# Designing a minibinder against a YbjN domain protein

A lysine sits on a helix of the target, offering both a charged tip for hydrogen bonding and a long hydrocarbon stem for packing. Nonpolar side chains and glutamines continue along the helix, beside a positively charged loop. This site belongs to a YbjN domain-containing protein from a Rhodobiaceae bacterium, and the binder is an 84-residue minibinder.

Target sequence: MITRLVAATVFMIFAGNLAHAENLTADNPESIAAAIRDMGYRAEMTTDSKGKPKIASSAEGVNFSIYFYGCDEKNLGCDSIQLQAGFDFNKGLPDSVATDWNSRKRYAKAAMTKDGDPIIRFDVNLDKDGVSRSNFEDTFKIWSLLLVQFKQHIGWKG

Starting binder: QISFSGDDDIDERDALIALVRKIDNKELFELLLKIAAEDWMLDPNHPKFKEFAKIVKKYGKKADKLSDEEVEELIDELKKVYNA

The two are predicted to dock like this:
Amino acid sequence: MITRLVAATVFMIFAGNLAHAENLTADNPESIAAAIRDMGYRAEMTTDSKGKPKIASSAEGVNFSIYFYGCDEKNLGCDSIQLQAGFDFNKGLPDSVATDWNSRKRYAKAAMTKDGDPIIRFDVNLDKDGVSRSNFEDTFKIWSLLLVQFKQHIGWKG
Amino acid sequence: QISFSGDDDIDERDALIALVRKIDNKELFELLLKIAAEDWMLDPNHPKFKEFAKIVKKYGKKADKLSDEEVEELIDELKKVYNA
């Protein structure tokens, strides 16, 4: 008289923990270089003086580097990057060039060498799950705009 | 100085960044970079700067909601300023 119906609930295990398999991270530097090339920009894998990954790139007539940080002793597993462009001026520029930029601009910050050569830097955290390709493309377009604006700010002709 | 910024007080710099970030259009992006490189962009009192600022503020406020037709209108307005 008592029928036990055991409804077996089929558990579909969704791999919700794979939330960014195609995301860009600093522990795969070639994926970052490939994303830059897919946008139509030069990106060459190389190394810095300590053997860490480095990307040589250019945009808007400016050569720049992408440095990798937070790497292990094998120079792998890096967790962040810095886009950086330096501009060599024969007589140098006053330090106010950097402080004026920094008071008015978001994202990338300026520094001056001892010789008065301006540098613009953009730090990007790529730790944990990193960022989507579209997020990185957004960041790269911001960098490109800032390079143009920085050239105007410092009076760079070439 | 302490001020409230963001959506309530968007200026042309924030508007320009919004257009670059939110609109996936190569022609627009390249045009914005060309305009940003112009010498008159250094002078906020220049007539071209003032017209550019109006355009980017108008479209920047709704950059994430522009239709393809509105993006084409934006491009056309920017070309008029650039070529003036």

The lysine is K141. Residues numbered above 100 belong to the target, as do Y41 and E60; all others are the binder's. Every structure and binding effect described here is predicted by computation, not measured. Each mutant is built from and compared with the current lead, initially the starting binder.

## F29W and E38K

What happens when a helix 2 phenylalanine grows and a loop glutamate reverses its charge?

Result: Computed binding goes down. In the current lead, F29 rests against the target's K141, and the backbone of E38 hydrogen-bonds to Q152. The mutant cannot be placed reliably, so crowding by tryptophan and an unwelcome positive charge are both only guesses.

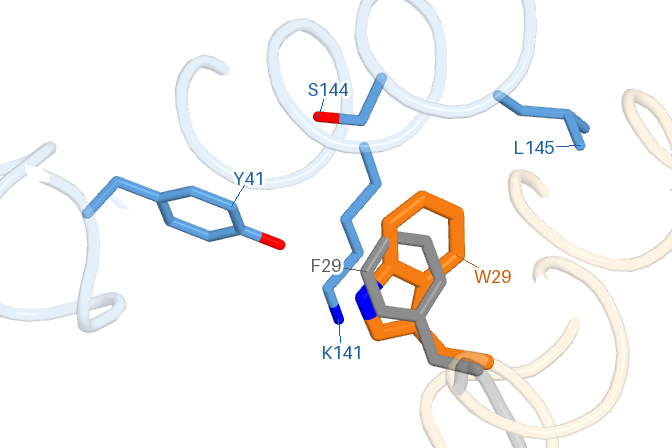
F29W near the target's Y41, K141, S144 and L145, with the old side chain gray, the new one orange and target residues blue. The close-ups each come from a single predicted structure, whose polar contacts are dashed; the description keeps to bonds found in a majority of the models.

## L16V and E38V

How does valine fare at position 16 in helix 1 and at loop position 38?

Result: The mutant is predicted to bind worse. V16 still meets L145, and V38 keeps the backbone bond to Q152. Elsewhere, D11 gains a salt bridge to R104, R13 settles against K105 and A36 against V148. However, the R13 bond to the R104 backbone and the D14 salt bridge to R106 disappear, and these losses may outweigh the gains.

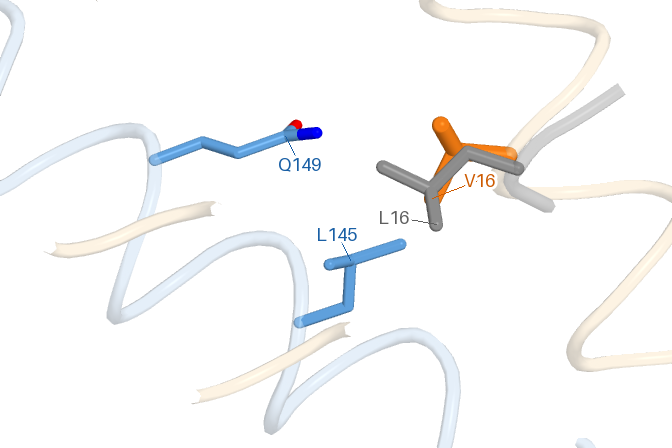
L16V beside the target's L145 and Q149.

## D14E, F29M and L42K

What follows from a longer acid in helix 1, a methionine in helix 2 and a lysine in a loop?

Result: Computed binding drops sharply. The original residues pair with R106, lean on K141 and lie against Q152, respectively. With no trustworthy model of the mutant complex, the loss cannot be traced to any one of them.

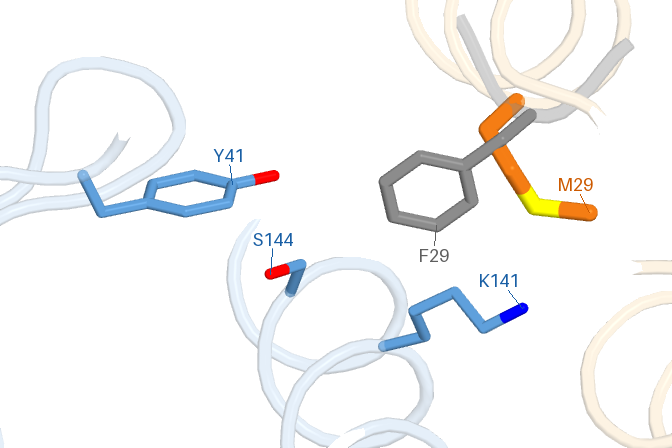
F29M laid onto the earlier design's pose, near the target's Y41, K141 and S144.

## S5G and R13Q

What if a loop serine becomes glycine and a helix 1 arginine becomes glutamine?

Result: This pair is predicted to boost binding greatly. R13 bonded to the backbone of the target's R104 but brought two positive charges close together. Neutral Q13 hydrogen-bonds to K105 and Q149 and nestles against K105, while I17 gains contact with I142.

Position 5 stays clear of the target, so relieved repulsion and new hydrogen bonds are the likelier explanation, although R13Q is not tested alone. Both substitutions enter the current lead.

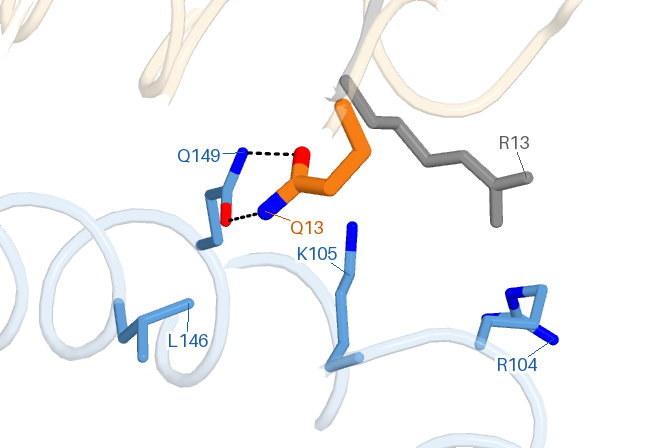
R13Q among the target's R104, K105, L146 and Q149.

## I23V, K62R and K65S

Do two loop substitutions and a lysine-to-arginine swap in helix 3 make a difference?

Result: Computed binding is essentially unchanged. I23 only grazes K141, and V23 makes no lasting contact, while positions 62 and 65 remain outside the interface. The V20 backbone bond to K141 is lost without an evident net cost. The current lead stays as it is.

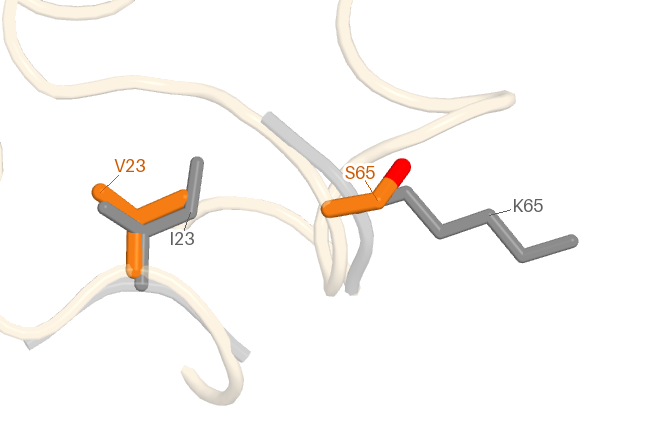
I23V and K65S, with no target residue near enough to draw.

## F29V and A36V

Valine is smaller than phenylalanine and larger than alanine, so how does helix 2 take both changes?

Result: The combination is computed to be strongly unfavorable. V36 presses against L145, V148 and Q149, which alanine merely brushed. V29, though, no longer reaches K141, and the V20 backbone bond to that lysine goes too. Lost cover over K141 may be the cause, but extra bulk at 36 could also shift the helix.

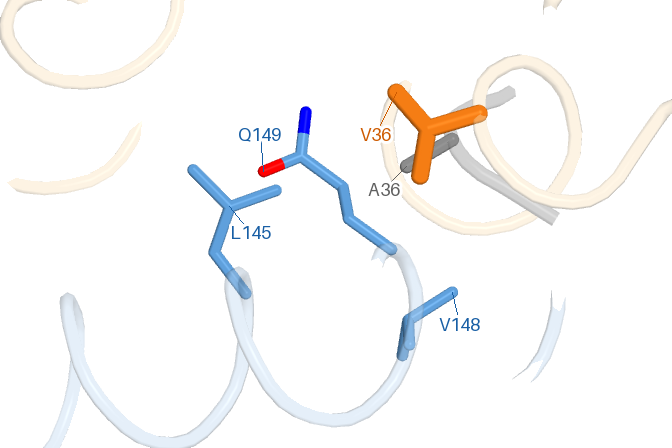
A36V facing the target's L145, V148 and Q149.

## R21L and F29I

Can branched nonpolar residues stand in for a helix 1 arginine and the helix 2 ring?

Result: This mutant is predicted to bind far worse. R21 forms a salt bridge with D138 and a hydrogen bond with Y107, and lies along D138 and I142. Leucine keeps the packing but can make neither polar bond. I29 and V20 both lose K141, and L33 loses E60, so the damage plausibly comes from both regions.

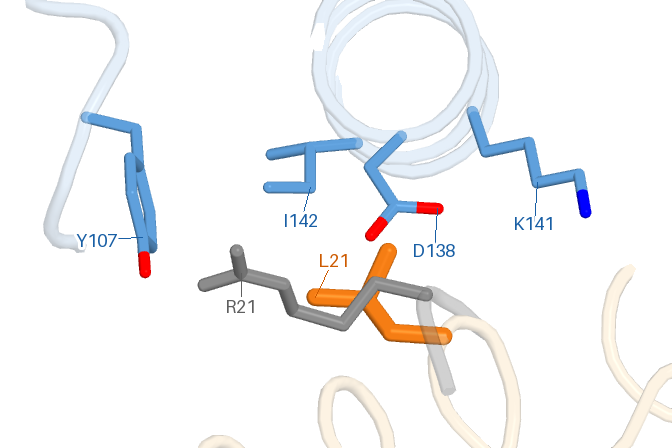
R21L near the target's Y107, D138, K141 and I142.

## R21E and F29I

What if the same isoleucine accompanies a glutamate at position 21?

Result: Again, computed binding falls steeply. No dependable binding arrangement emerges. An acid replacing the partner of the target's D138 would be expected to repel it, though F29I may contribute as well.

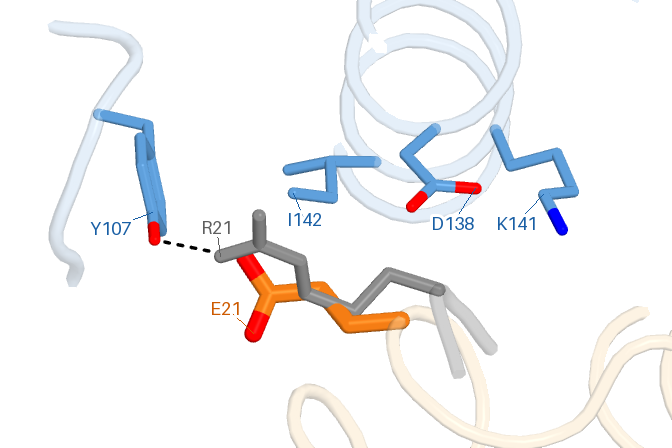
R21E near the target's Y107, D138, K141 and I142.

## N25D, K62R and K79L

What comes of substitutions in a loop, helix 3 and helix 4?

Result: Computed binding goes up. None of these positions holds a contact with the target before or after, so the contacts do not explain the gain. Effects on the binder's fold or overall charge are possible. All three substitutions join S5G and R13Q in the current lead.

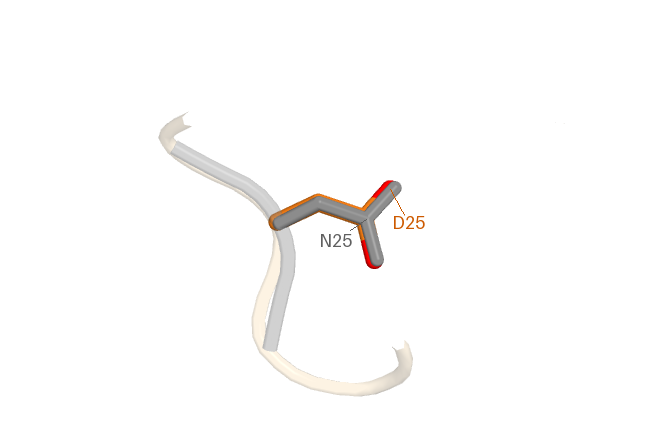
N25D, with no target residue within drawing range.

## Q13M, L16F and D39Y

How does the interface respond to a methionine and a ring in helix 1, plus a ring in a loop?

Result: The trio is predicted to diminish binding severely, and the mutant's placement is uncertain. Methionine cannot reproduce the hydrogen bonds from Q13 to K105 and Q149. The rings might also crowd the spots where L16 meets L145 and D39 skims Q152.

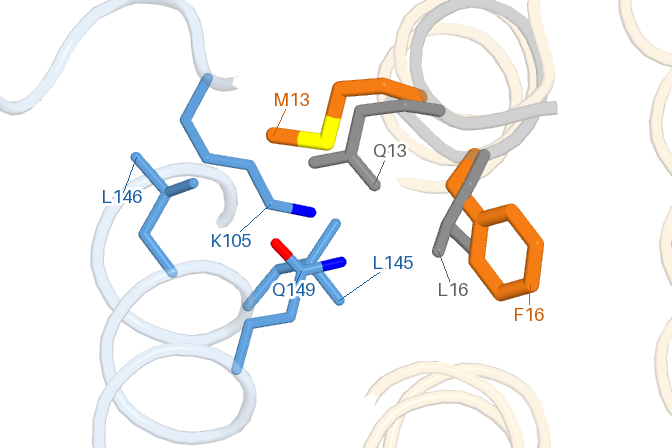
Q13M and L16F near the target's K105, L145, L146 and Q149.

## I23E, A36N and D39N

What do polar replacements do at two loop positions and one in helix 2?

Result: Computed binding goes down a long way. The original residues make only glancing contacts: I23 with K141, A36 with L145, V148, Q149 and Q152, and D39 with Q152. The new complex is too uncertain to read, but A36 may occupy a space too tight for asparagine.

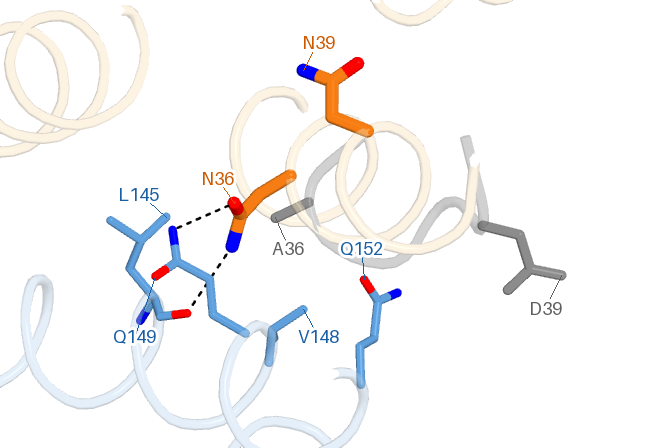
A36N and D39N near the target's L145, V148, Q149 and Q152.

## R21M, F29E and L33E

What happens when helix 1 trades arginine for methionine and helix 2 gains two acids?

Result: The mutant is predicted to bind much worse, with no credible docked structure. Methionine cannot form the R21 salt bridge. L33 lay against the target's E60 and L145, where an acid would probably face both like charge and a greasy surface. E29 could in principle pair with K141, but nothing here supports that.

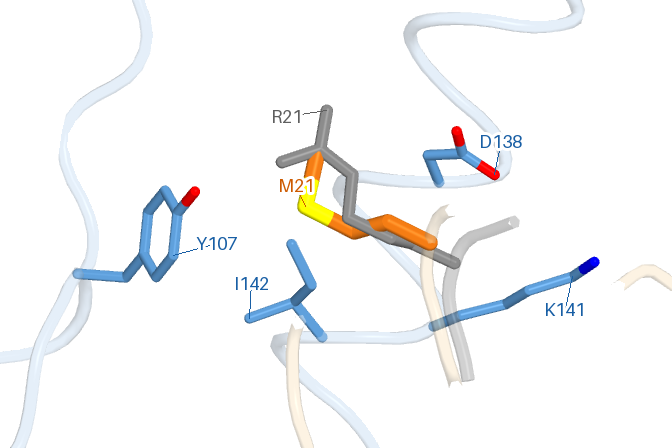
R21M beside the target's Y107, D138, K141 and I142.

## D14A, I23V and A37E

What if helix 1 loses an acid and helix 2 gains one, alongside a loop valine?

Result: These substitutions are computed to be highly unfavorable. A14 gives up the salt bridge to R106, and I17 loses contact with L145. E37 keeps its backbone bond to Q152 and adds contact with V148, L33 picks up S144, and V23 still grazes K141. I23V appeared earlier in a neutral mutant, so suspicion falls on the lost bridge or the larger, charged residue at 37.

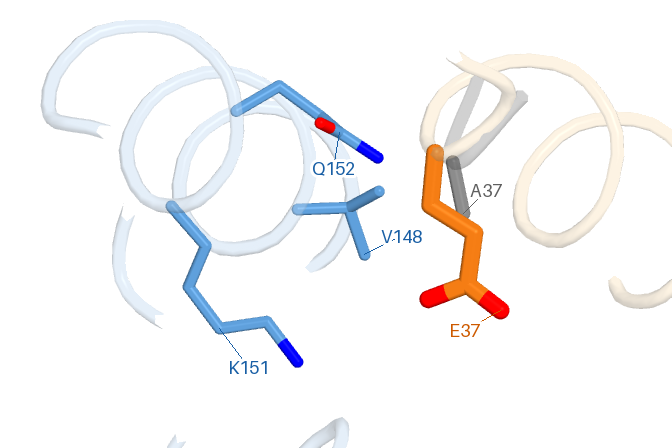
A37E near the target's V148, K151 and Q152.

## F29M and L42Q

How do methionine in helix 2 and glutamine at loop position 42 compare with phenylalanine and leucine?

Result: Binding is predicted to diminish. M29 still touches K141 and Q42 still touches Q152, so the contacts leave the decline unexplained. A flexible chain and a polar amide may simply cover those residues less well.

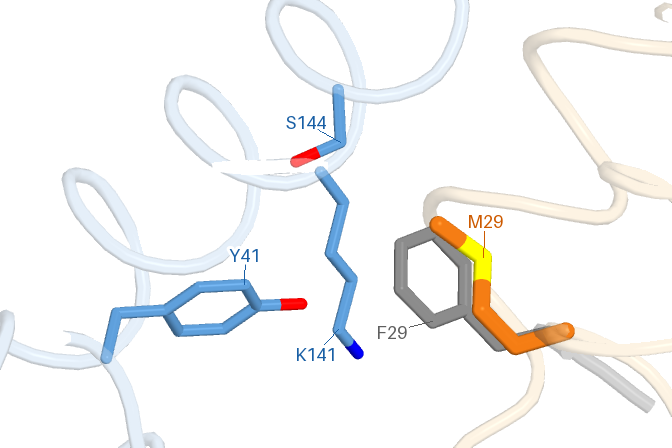
F29M near the target's Y41, K141 and S144.

## V20Q, R21Y and F29E

What follows from changing two helix 1 neighbors together with position 29 in helix 2?

Result: Computed binding plunges, and the model cannot settle on a placement. V20 and F29 both lie against K141 in the current lead, so this mutant probably strips nonpolar cover from the lysine's stem. Tyrosine also lacks the charge that pairs R21 with D138.

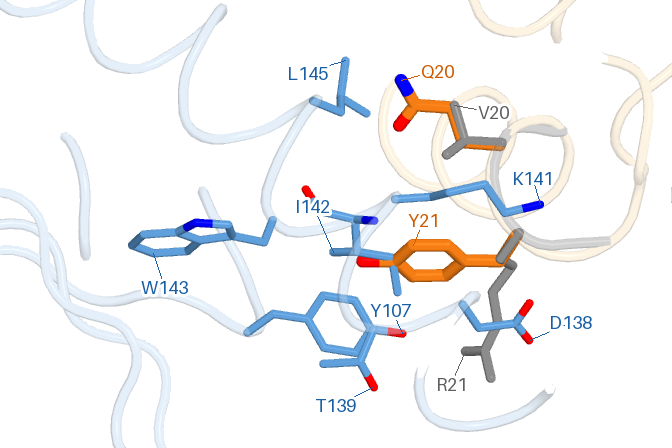
R21Y and V20Q laid onto the earlier design's pose, near target residues including Y107, D138, K141 and I142.

## V20A, A37N and L42F

How does the binder take a smaller residue in helix 1 and larger ones in helix 2 and the following loop?

Result: It is predicted to bind far worse. A20 loses the backbone bond to K141 and only skims K141 and L145. N37 meets V148 but loses the backbone bond to Q152, while F42 keeps leucine's contact with Q152. Loosening at both ends of the target helix may account for the drop.

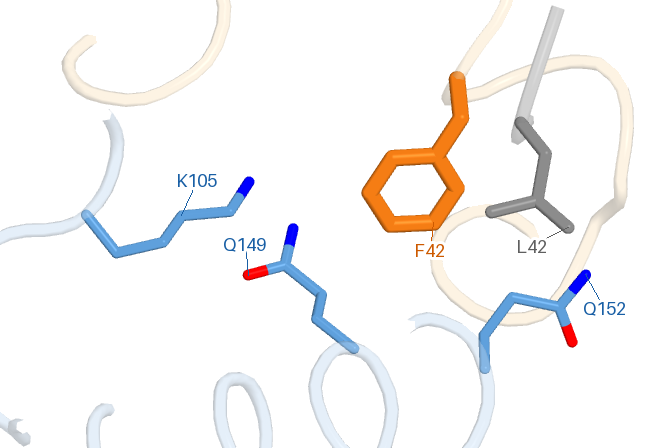
L42F near the target's K105, Q149 and Q152.

## What this target wants from a binder

The best design carries S5G, R13Q, N25D, K62R and K79L. It is predicted to bind far better than the starting binder, and its interface is modelled with confidence.

Final binder: QISFGGDDDIDEQDALIALVRKIDDKELFELLLKIAAEDWMLDPNHPKFKEFAKIVKKYGKRADKLSDEEVEELIDELLKVYNA

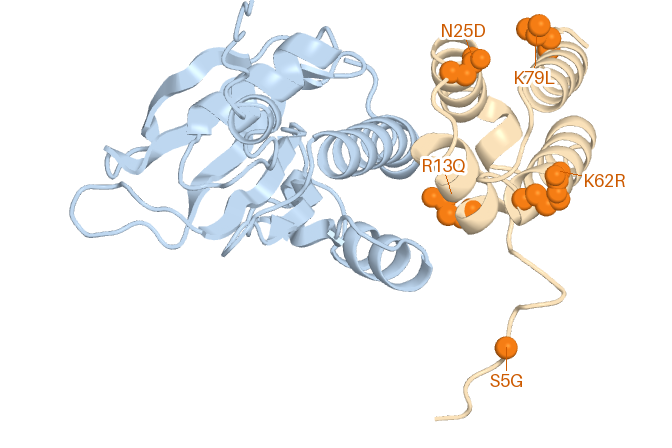
The final complex, with the target pale blue, the binder pale orange and side chains that differ from the start as orange spheres.

Because the substitutions come in groups, each positional preference is an inference. On binder helix 1, the predictions favor a neutral hydrogen-bonding glutamine at 13 for K105 and Q149, an aspartate at 14 for R106, and an arginine at 21 for D138 and Y107.

Nonpolar side chains carry the middle of the interface. L16, I17 and L33 cover the target's L145, I17 also reaches I142, and V20 and F29 lie against K141. Every mutant that replaces F29 is predicted to bind worse, though each carries other changes too.

Toward the target's Q152, the predictions favor small alanines at 36 and 37, backbone hydrogen bonds from 37 and 38, and leucine at 42. They argue against positive charge at 13 beside R104, removing the charges at 14 and 21, acids at 29 or 33, and extra bulk at 36 or 37.